A methionine on one of the target's helices sits at the center of this site, its flexible, greasy side chain set among polar neighbors. The target is a MerR-family DNA-binding transcriptional regulator from Bacillales, possibly just one domain of it, and the binder is a 72-residue minibinder. Nothing here has been tested at the bench: all structures and all effects on binding are computed.

Target sequence: MKIGELSRRTGASIRSLRYYEAQGLIAPLRESNGYREYSPMAEDQVRTIRFYLQLGLTTEQIAGFLNCVLSRPETFCTEVLPVYESKLADIEAQIAQLKRIRDNLVDRISSFRGESEQGEGVSTRDERSERYEF

Starting binder: EDEEEVLKLKNPDEIAEFAQKNPENAAYYILKFYKKHGRVSPEEKKRLIEIVRKMAKYDTDYRWLLLILLPD

Structure prediction before any mutation:
């Protein structure tokens, strides 16, 4: 498929796709007449790259992960595990912070409704947009 | 065509031979074979990993394929 179709199917911009190629994360089948053509596998690759980026990995870390899978002794790449553990710890800290913010807001809202004393039977879902999770 | 022919292949050795004859899209054909069966036996999966690993040093598509095949 051409780079425009790959961009459309994956939601990645053409600039992002060219950057992923420059980082060695994807490769076109051929580059003739200035056009890049990608195999159908490239769609899955780009979707996976974007998933890891949403987890907070950099393109360098993703490339390192791909190189690490070349290490044969284990099914897990030990080099990748500390990266995952660090990102998980960062995400857990962010969740904790967001939970504290949520609890503070709940307390303030309860204070206003407690002053009304007639909030009985009012069951409102939290309708805030979900906070950034990627 | 080649994609329809892949759907008819029954075991890792057949897909390995097919891939050798069609090197341009070989990684994609191995992926399609793996997805078509949904679940290959542990022995078949081990064989696919062995085939894929030899090429993963030289080809990014095979590195991605190796990532997909490596264990749960």
């Amino acid at each position: 498929m051409k780079i425009g179709e790959l961009s459309r199917r994956t939601g990645a911009s053409i600039r992002s796709l060219r950057y992923y190629e420059a980082q060695g994360l994807i490769a076109p089948l051929r580059e003739s007449n200035g056009y890049r053509e990608y195999s159908p596998m490239a769609e899955d690759q780009v979707r996976t790259i974007r998933f890891y980026l949403q987890l907070g990995l950099t393109t360098e870390q993703i490339a390192g992960f791909l190189n690490c899978v070349l290490s044969r002794p284990e099914t897990f790449c030990t080099e990748v595990l500390p990266v995952y553990e660090s990102k998980l710890a960062d995400i857990e800290a962010q969740i904790a912070q967001l939970k504290r913010i949520r609890d503070n807001l709940v307390d303030r809202i309860s204070s206003f409704r407690g002053e009304s004393e007639q909030g009985e039977g009012v069951s409102t879902r939290d309708e805030r947009s979900e906070r950034y999770e990627f | 065509e080649d994609e329809e022919e892949v759907l008819k292949l029954k075991n890792p050795d057949e897909i390995a031979e097919f891939a050798q004859k069609n090197p341009e899209n070989a990684a994609y054909y191995i992926l399609k074979f793996y997805k078509k069966h949904g679940r290959v036996s542990p022995e078949e999966k081990k064989r696919l990993i062995e085939i894929v690993r030899k090429m993963a040093k030289y080809d990014t598509d095979y590195r991605w394929l190796l990532l997909i095949l490596l264990p749960d």

At the start, binder Tyr28, Leu31 and Asp61 surround that methionine, target Met41. From binder helix 5, Trp64 rests among target Thr48, Ile49, Ile62 and Leu66, while Leu66, Leu67 and Leu70 meet target Tyr52, Phe65 and Val69. Each candidate is made from the reference, the best design so far, and compared with it. Mutations always refer to the binder.

Taken on its own, Arg53→Gln appears binding-neutral in the model. The helix 4 arginine hydrogen-bonds to the backbone of target Val69, whereas glutamine lies against target Pro73. The old bond seems dispensable, and the reference stays.

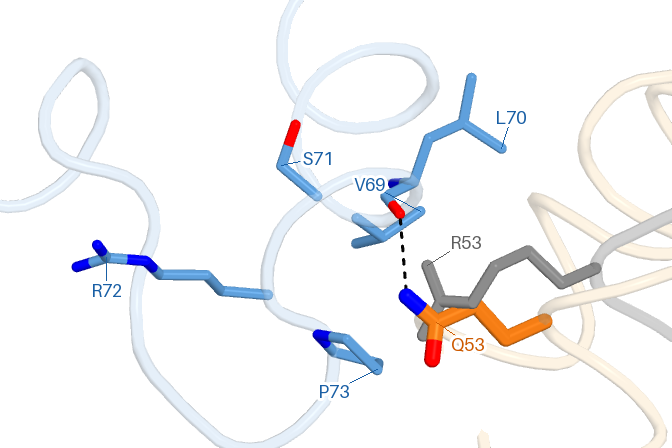
Arg53→Gln near target Val69 and Pro73, with the old side chain gray, the new one orange and target residues blue. Throughout, dashed lines are the polar contacts of just the one model drawn; only those that persist from model to model count as bonds in the text.

Thr60→Asn is predicted to make the binder stickier toward the target. On helix 5, threonine only grazes target Gly24, Leu25 and Ile26, and asparagine grazes just Leu25. These contacts do not explain the gain. The candidate becomes the reference.

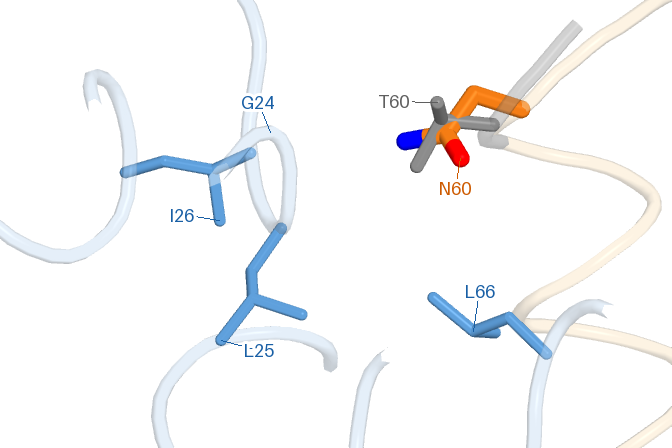
Thr60→Asn beside target Gly24, Leu25, Ile26 and Leu66.

With Glu24→Phe, Leu31→Arg and Asp61→Gln, predicted affinity is severely compromised, and no reliable complex emerges. In the reference, loop residue Glu24 touches target Leu29, Leu31 on helix 3 covers target Met41 and Asp44, and Asp61 on helix 5 meets Met41 and hydrogen-bonds to target Gln45. Disturbing the methionine's surroundings is a plausible cause, though no single mutation can be blamed.

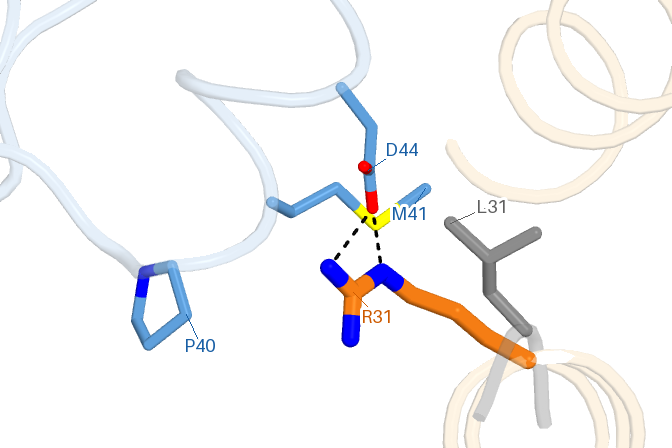
Leu31→Arg with target Pro40, Met41 and Asp44.

Carrying Asn25→Val, Arg63→Gln and Leu65→Phe, the binder is expected to attach far less firmly, and the model cannot place it with confidence. Loop residue Asn25 previously skims target Ser39 and Pro40. On helix 5, Arg63 lies along target Leu66 and Leu70, and Leu65 meets target Met41. A ring might crowd the methionine, but the effects cannot be separated.

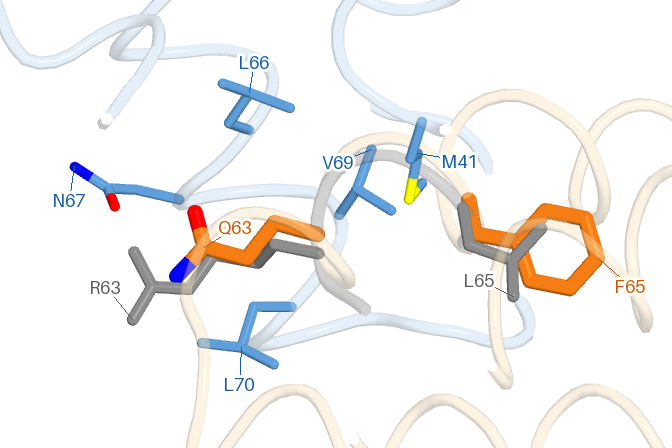
Arg63→Gln and Leu65→Phe with target Met41, Leu66, Asn67, Val69 and Leu70.

Together, Asn25→Tyr and Leu67→Arg appear to strongly disfavor predicted binding, leaving no trustworthy pose. Leu67 of helix 5 normally sits against target Tyr52 and Phe65, where burying a charge would probably be costly. The larger residue at binder position 25 may also contribute.

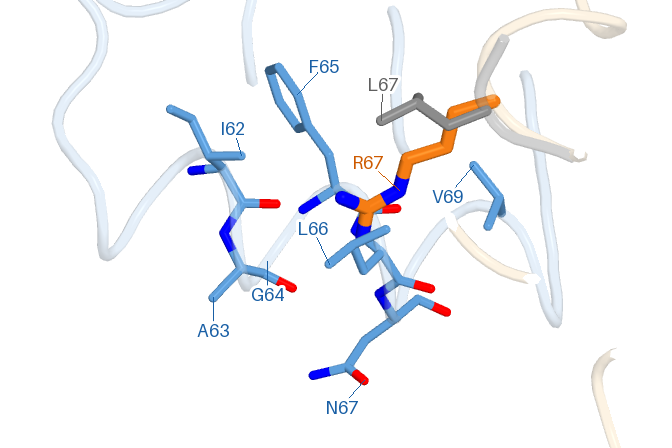
Leu67→Arg laid onto the earlier design's pose, near target Ile62, Phe65, Leu66 and Val69.

Ala56→Met with Trp64→Ala renders the binder much less sticky in the model, with no dependable placement. Ala56 on helix 4 only brushes target Leu70. Trp64, however, fits among target Leu25, Gln45, Thr48, Ile49 and Leu66 and hydrogen-bonds to the Leu25 backbone. Alanine can neither fill that space nor supply that bond, making it the likelier culprit.

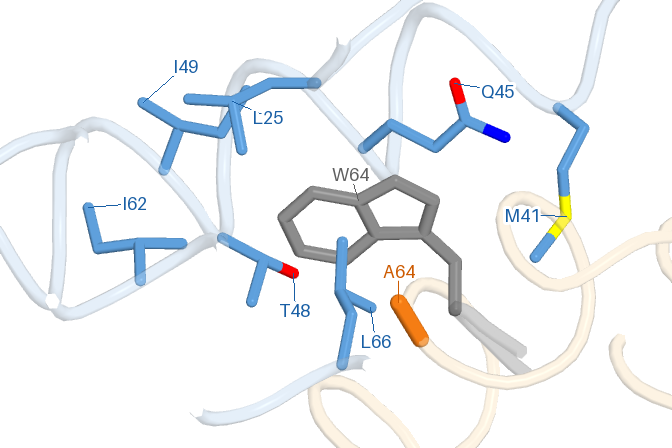
Trp64→Ala laid onto the earlier design's pose, among target Leu25, Gln45, Thr48, Ile49 and Leu66.

For Lys35→Arg with Pro71→Ser, predicted affinity is improved. Arginine on helix 3 keeps the lysine's salt bridge to target Asp44, and its forked tip may suit the carboxylate better. At the end of helix 5, serine lightly touches target Tyr52, where proline has no steady partner. Either could be responsible, and both enter the reference.

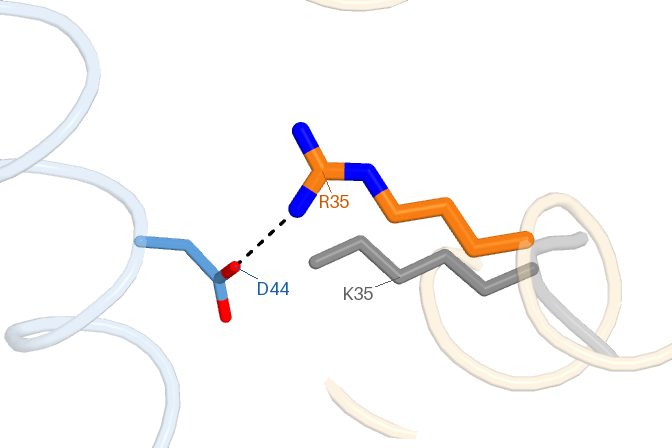
Lys35→Arg beside target Asp44.

Carrying Ala27→Ser and Asp59→Glu, the binder is predicted to hold less firmly. Position 27 on helix 3 grazes target Met41 either way, and loop position 59 makes no steady contact. Elsewhere, binder Glu24 loses target Leu29, Tyr28 loses Met41, and Arg53 loses its bond to target Val69, suggesting a shift in seating. Neither mutation is kept.

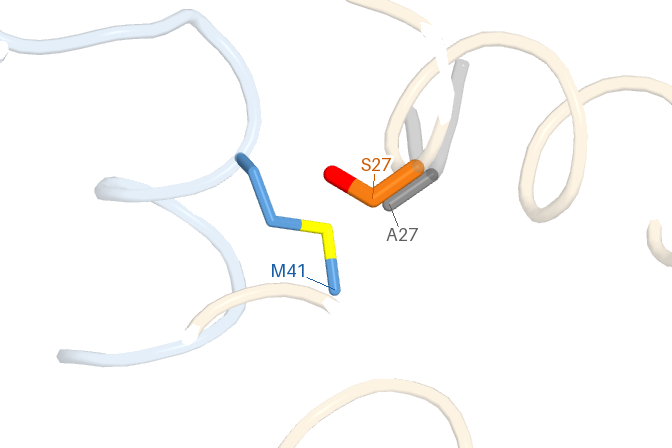
Ala27→Ser beside target Met41.

By itself, Arg63→Lys appears neutral for predicted binding. Lysine still lies along target Leu66 and Leu70 but lacks the arginine's hydrogen bond to target Asn67, and binder Glu24 lets go of target Leu29 and Arg30. Those interactions seem to matter little. The reference is unchanged.

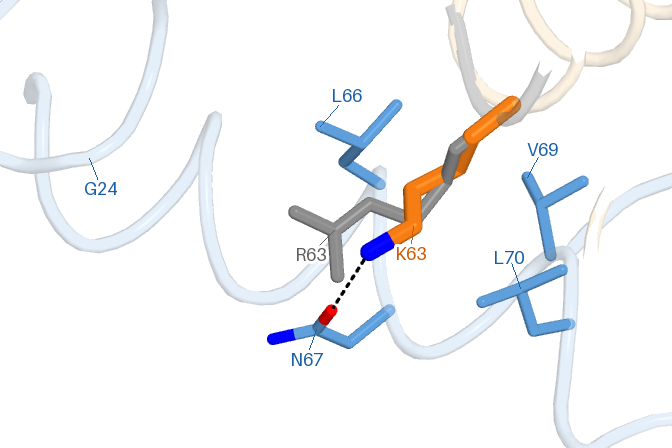
Arg63→Lys with target Leu66, Asn67, Val69 and Leu70.

Leu31→Val leaves the binder less sticky in the prediction. The shorter side chain still touches target Met41 but no longer reaches target Asp44. Binder Tyr28 also slips off Met41, and Glu24 off target Leu29. Leucine's reach and better fit to a helix probably help seat this part of the binder, and it is retained.

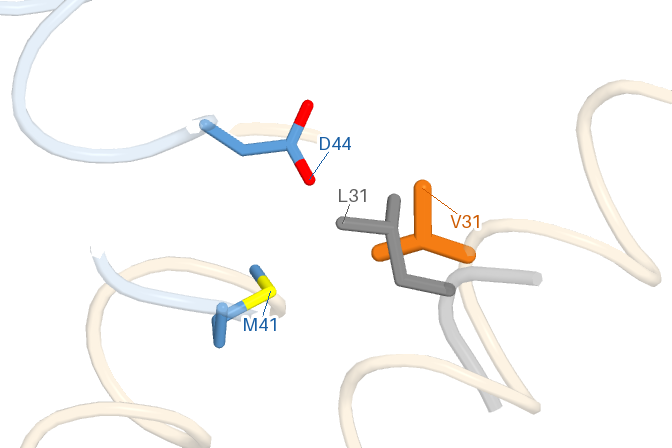
Leu31→Val with target Met41 and Asp44.

With Tyr62→Ile and Arg63→Lys, computed affinity is essentially unaltered. Position 62 on helix 5 has no steady target partner before or after. Lysine keeps target Leu70 while giving up target Leu66 and Asn67, and binder Tyr58 picks up Leu70, perhaps compensating. The reference stands.

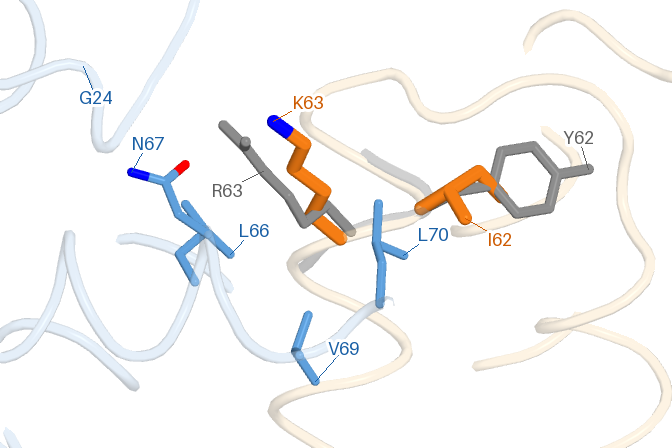
Tyr62→Ile and Arg63→Lys with target Leu66, Asn67, Val69 and Leu70.

Carrying Ala27→Phe, the binder is expected to attach much less firmly. The ring presses on target Met41, which alanine hardly touches, but binder Tyr28 loses Met41 and Glu24 loses target Leu29 and Arg30. Binder Trp64, Ile68 and Ser71 newly meet target Met41, Asp44 and Phe51, respectively. The extra bulk seems to push the binder into a poorer arrangement, so alanine stays.

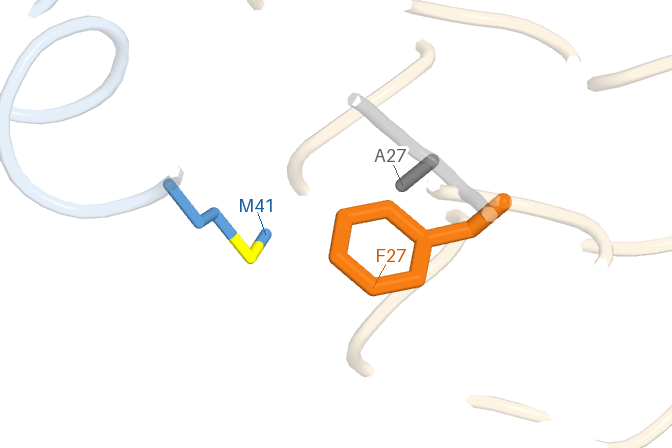
Ala27→Phe beside target Met41.

Taken together, Arg53→Thr, Asn60→Phe and Arg63→Gln appear to strongly favor predicted binding. Phenylalanine lies across the target loop of Gly24, Leu25, Ile26 and Ala27, which asparagine merely skims. Glutamine keeps target Leu66 and Leu70 and trades the hydrogen bond with target Asn67 for one to the Leu66 backbone. Threonine gives up target Val69 and Pro73, while binder Leu70 gains Pro73 and Glu24 releases target Leu29 and Arg30.

Covering the loop with a flat, nonpolar ring is an appealing explanation, but no mutation is isolated. Arg63→Gln also appears in an earlier, much poorer candidate, so its company evidently matters. All three join the reference.

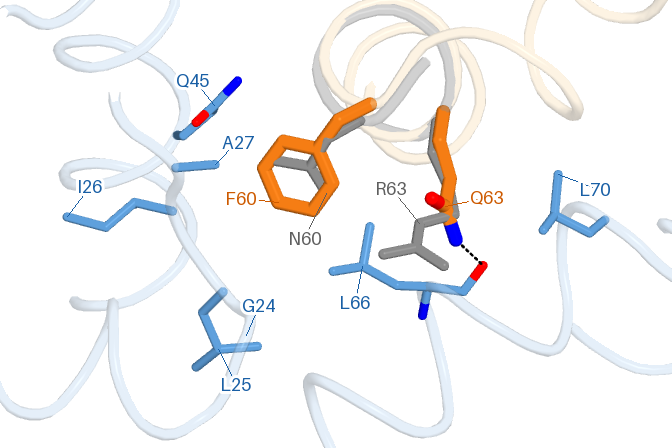
Asn60→Phe and Arg63→Gln with target Gly24, Leu25, Ile26, Ala27, Leu66 and Leu70.

Ala27→Ser, Lys32→Arg and Leu66→Ala make the binder less sticky in the model. Serine grazes target Met41 as alanine does, and arginine on helix 3 adds a salt bridge to target Asp44. Alanine at 66 hardly reaches target Val69, which leucine covers. Binder Thr53 gains target Pro73, while Phe60 loses target Gly24. Lost nonpolar contact may explain the decline, although Ala27→Ser has now featured in two poorer candidates. The set is dropped.

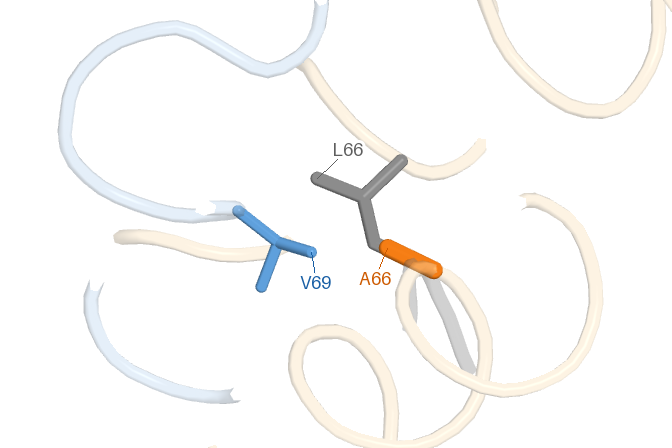
Leu66→Ala beside target Val69.

For Lys32→Arg alone, predicted affinity is about the same. Neither side chain holds a steady target contact, so the salt bridge in the previous candidate does not recur. That candidate's decline more likely comes from its other mutations. Lysine remains.

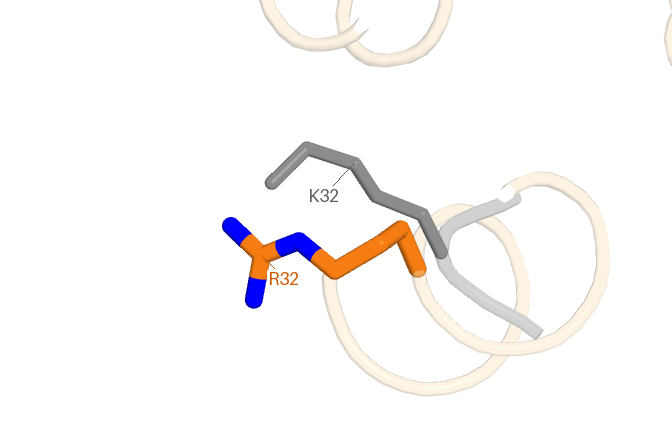
Lys32→Arg, with no target residue close enough to be drawn.

Carrying Glu24→Ile, Ala27→Thr and Trp64→Met, the binder is predicted to attach far less firmly and has no credible pose. In the reference, Glu24 and Ala27 only brush target Leu29 and Met41, respectively. Methionine is nonpolar but lacks the broad ring of Trp64 and the NH that bonds to the target Leu25 backbone. That loss is the leading suspect, though threonine could also crowd Met41.

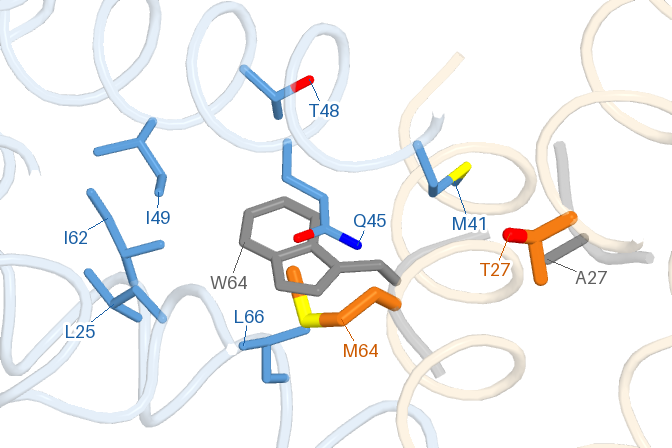
Trp64→Met and Ala27→Thr laid onto the earlier design's pose, with target Leu25, Met41, Gln45, Thr48, Ile49 and Leu66.

The best design overall carries Lys35→Arg, Arg53→Thr, Thr60→Phe (by way of asparagine), Arg63→Gln and Pro71→Ser. It is predicted to bind far better than the start, with a confidently modelled interface.

Final binder: EDEEEVLKLKNPDEIAEFAQKNPENAAYYILKFYRKHGRVSPEEKKRLIEIVTKMAKYDFDYQWLLLILLSD

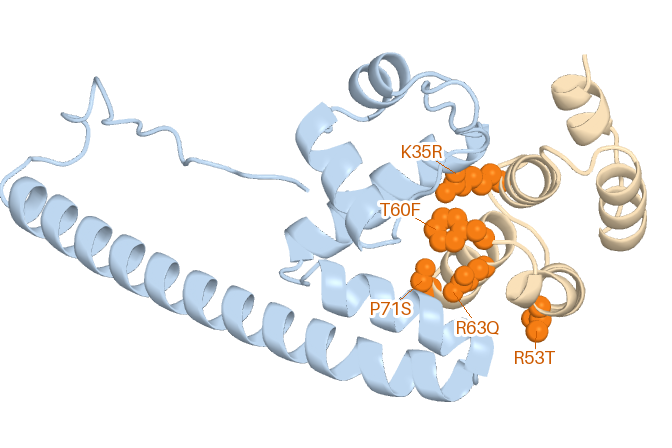
The whole final complex, with the target pale blue, the binder pale orange and side chains that differ from the start as orange spheres.

The predictions favor a largely nonpolar interface built on binder helix 5. Trp64 fills the space between target Leu25, Thr48, Ile49 and Leu66, with Phe60 covering the neighboring loop. Binder Leu66, Leu67 and Leu70 spread over target Phe65, Leu66, Val69, Pro73 and Phe76. Target Met41 is best surrounded by binder Tyr28, Leu31, Asp61 and Leu65, with a small alanine at 27. The favored polar partners are binder Arg35 for target Asp44, Asp61 for target Ser39 and Gln45, and Gln63 for the target Leu66 backbone.

Binder positions 32, 53, 62 and 63 tolerate the conservative or modest changes that left predicted binding level. The clearest things to avoid are bulk at 27 and a shorter side chain at 31. On the weaker evidence of combined mutations, the predictions also argue against replacing Trp64, trimming binder Leu66 or putting a charge at 31 or 67.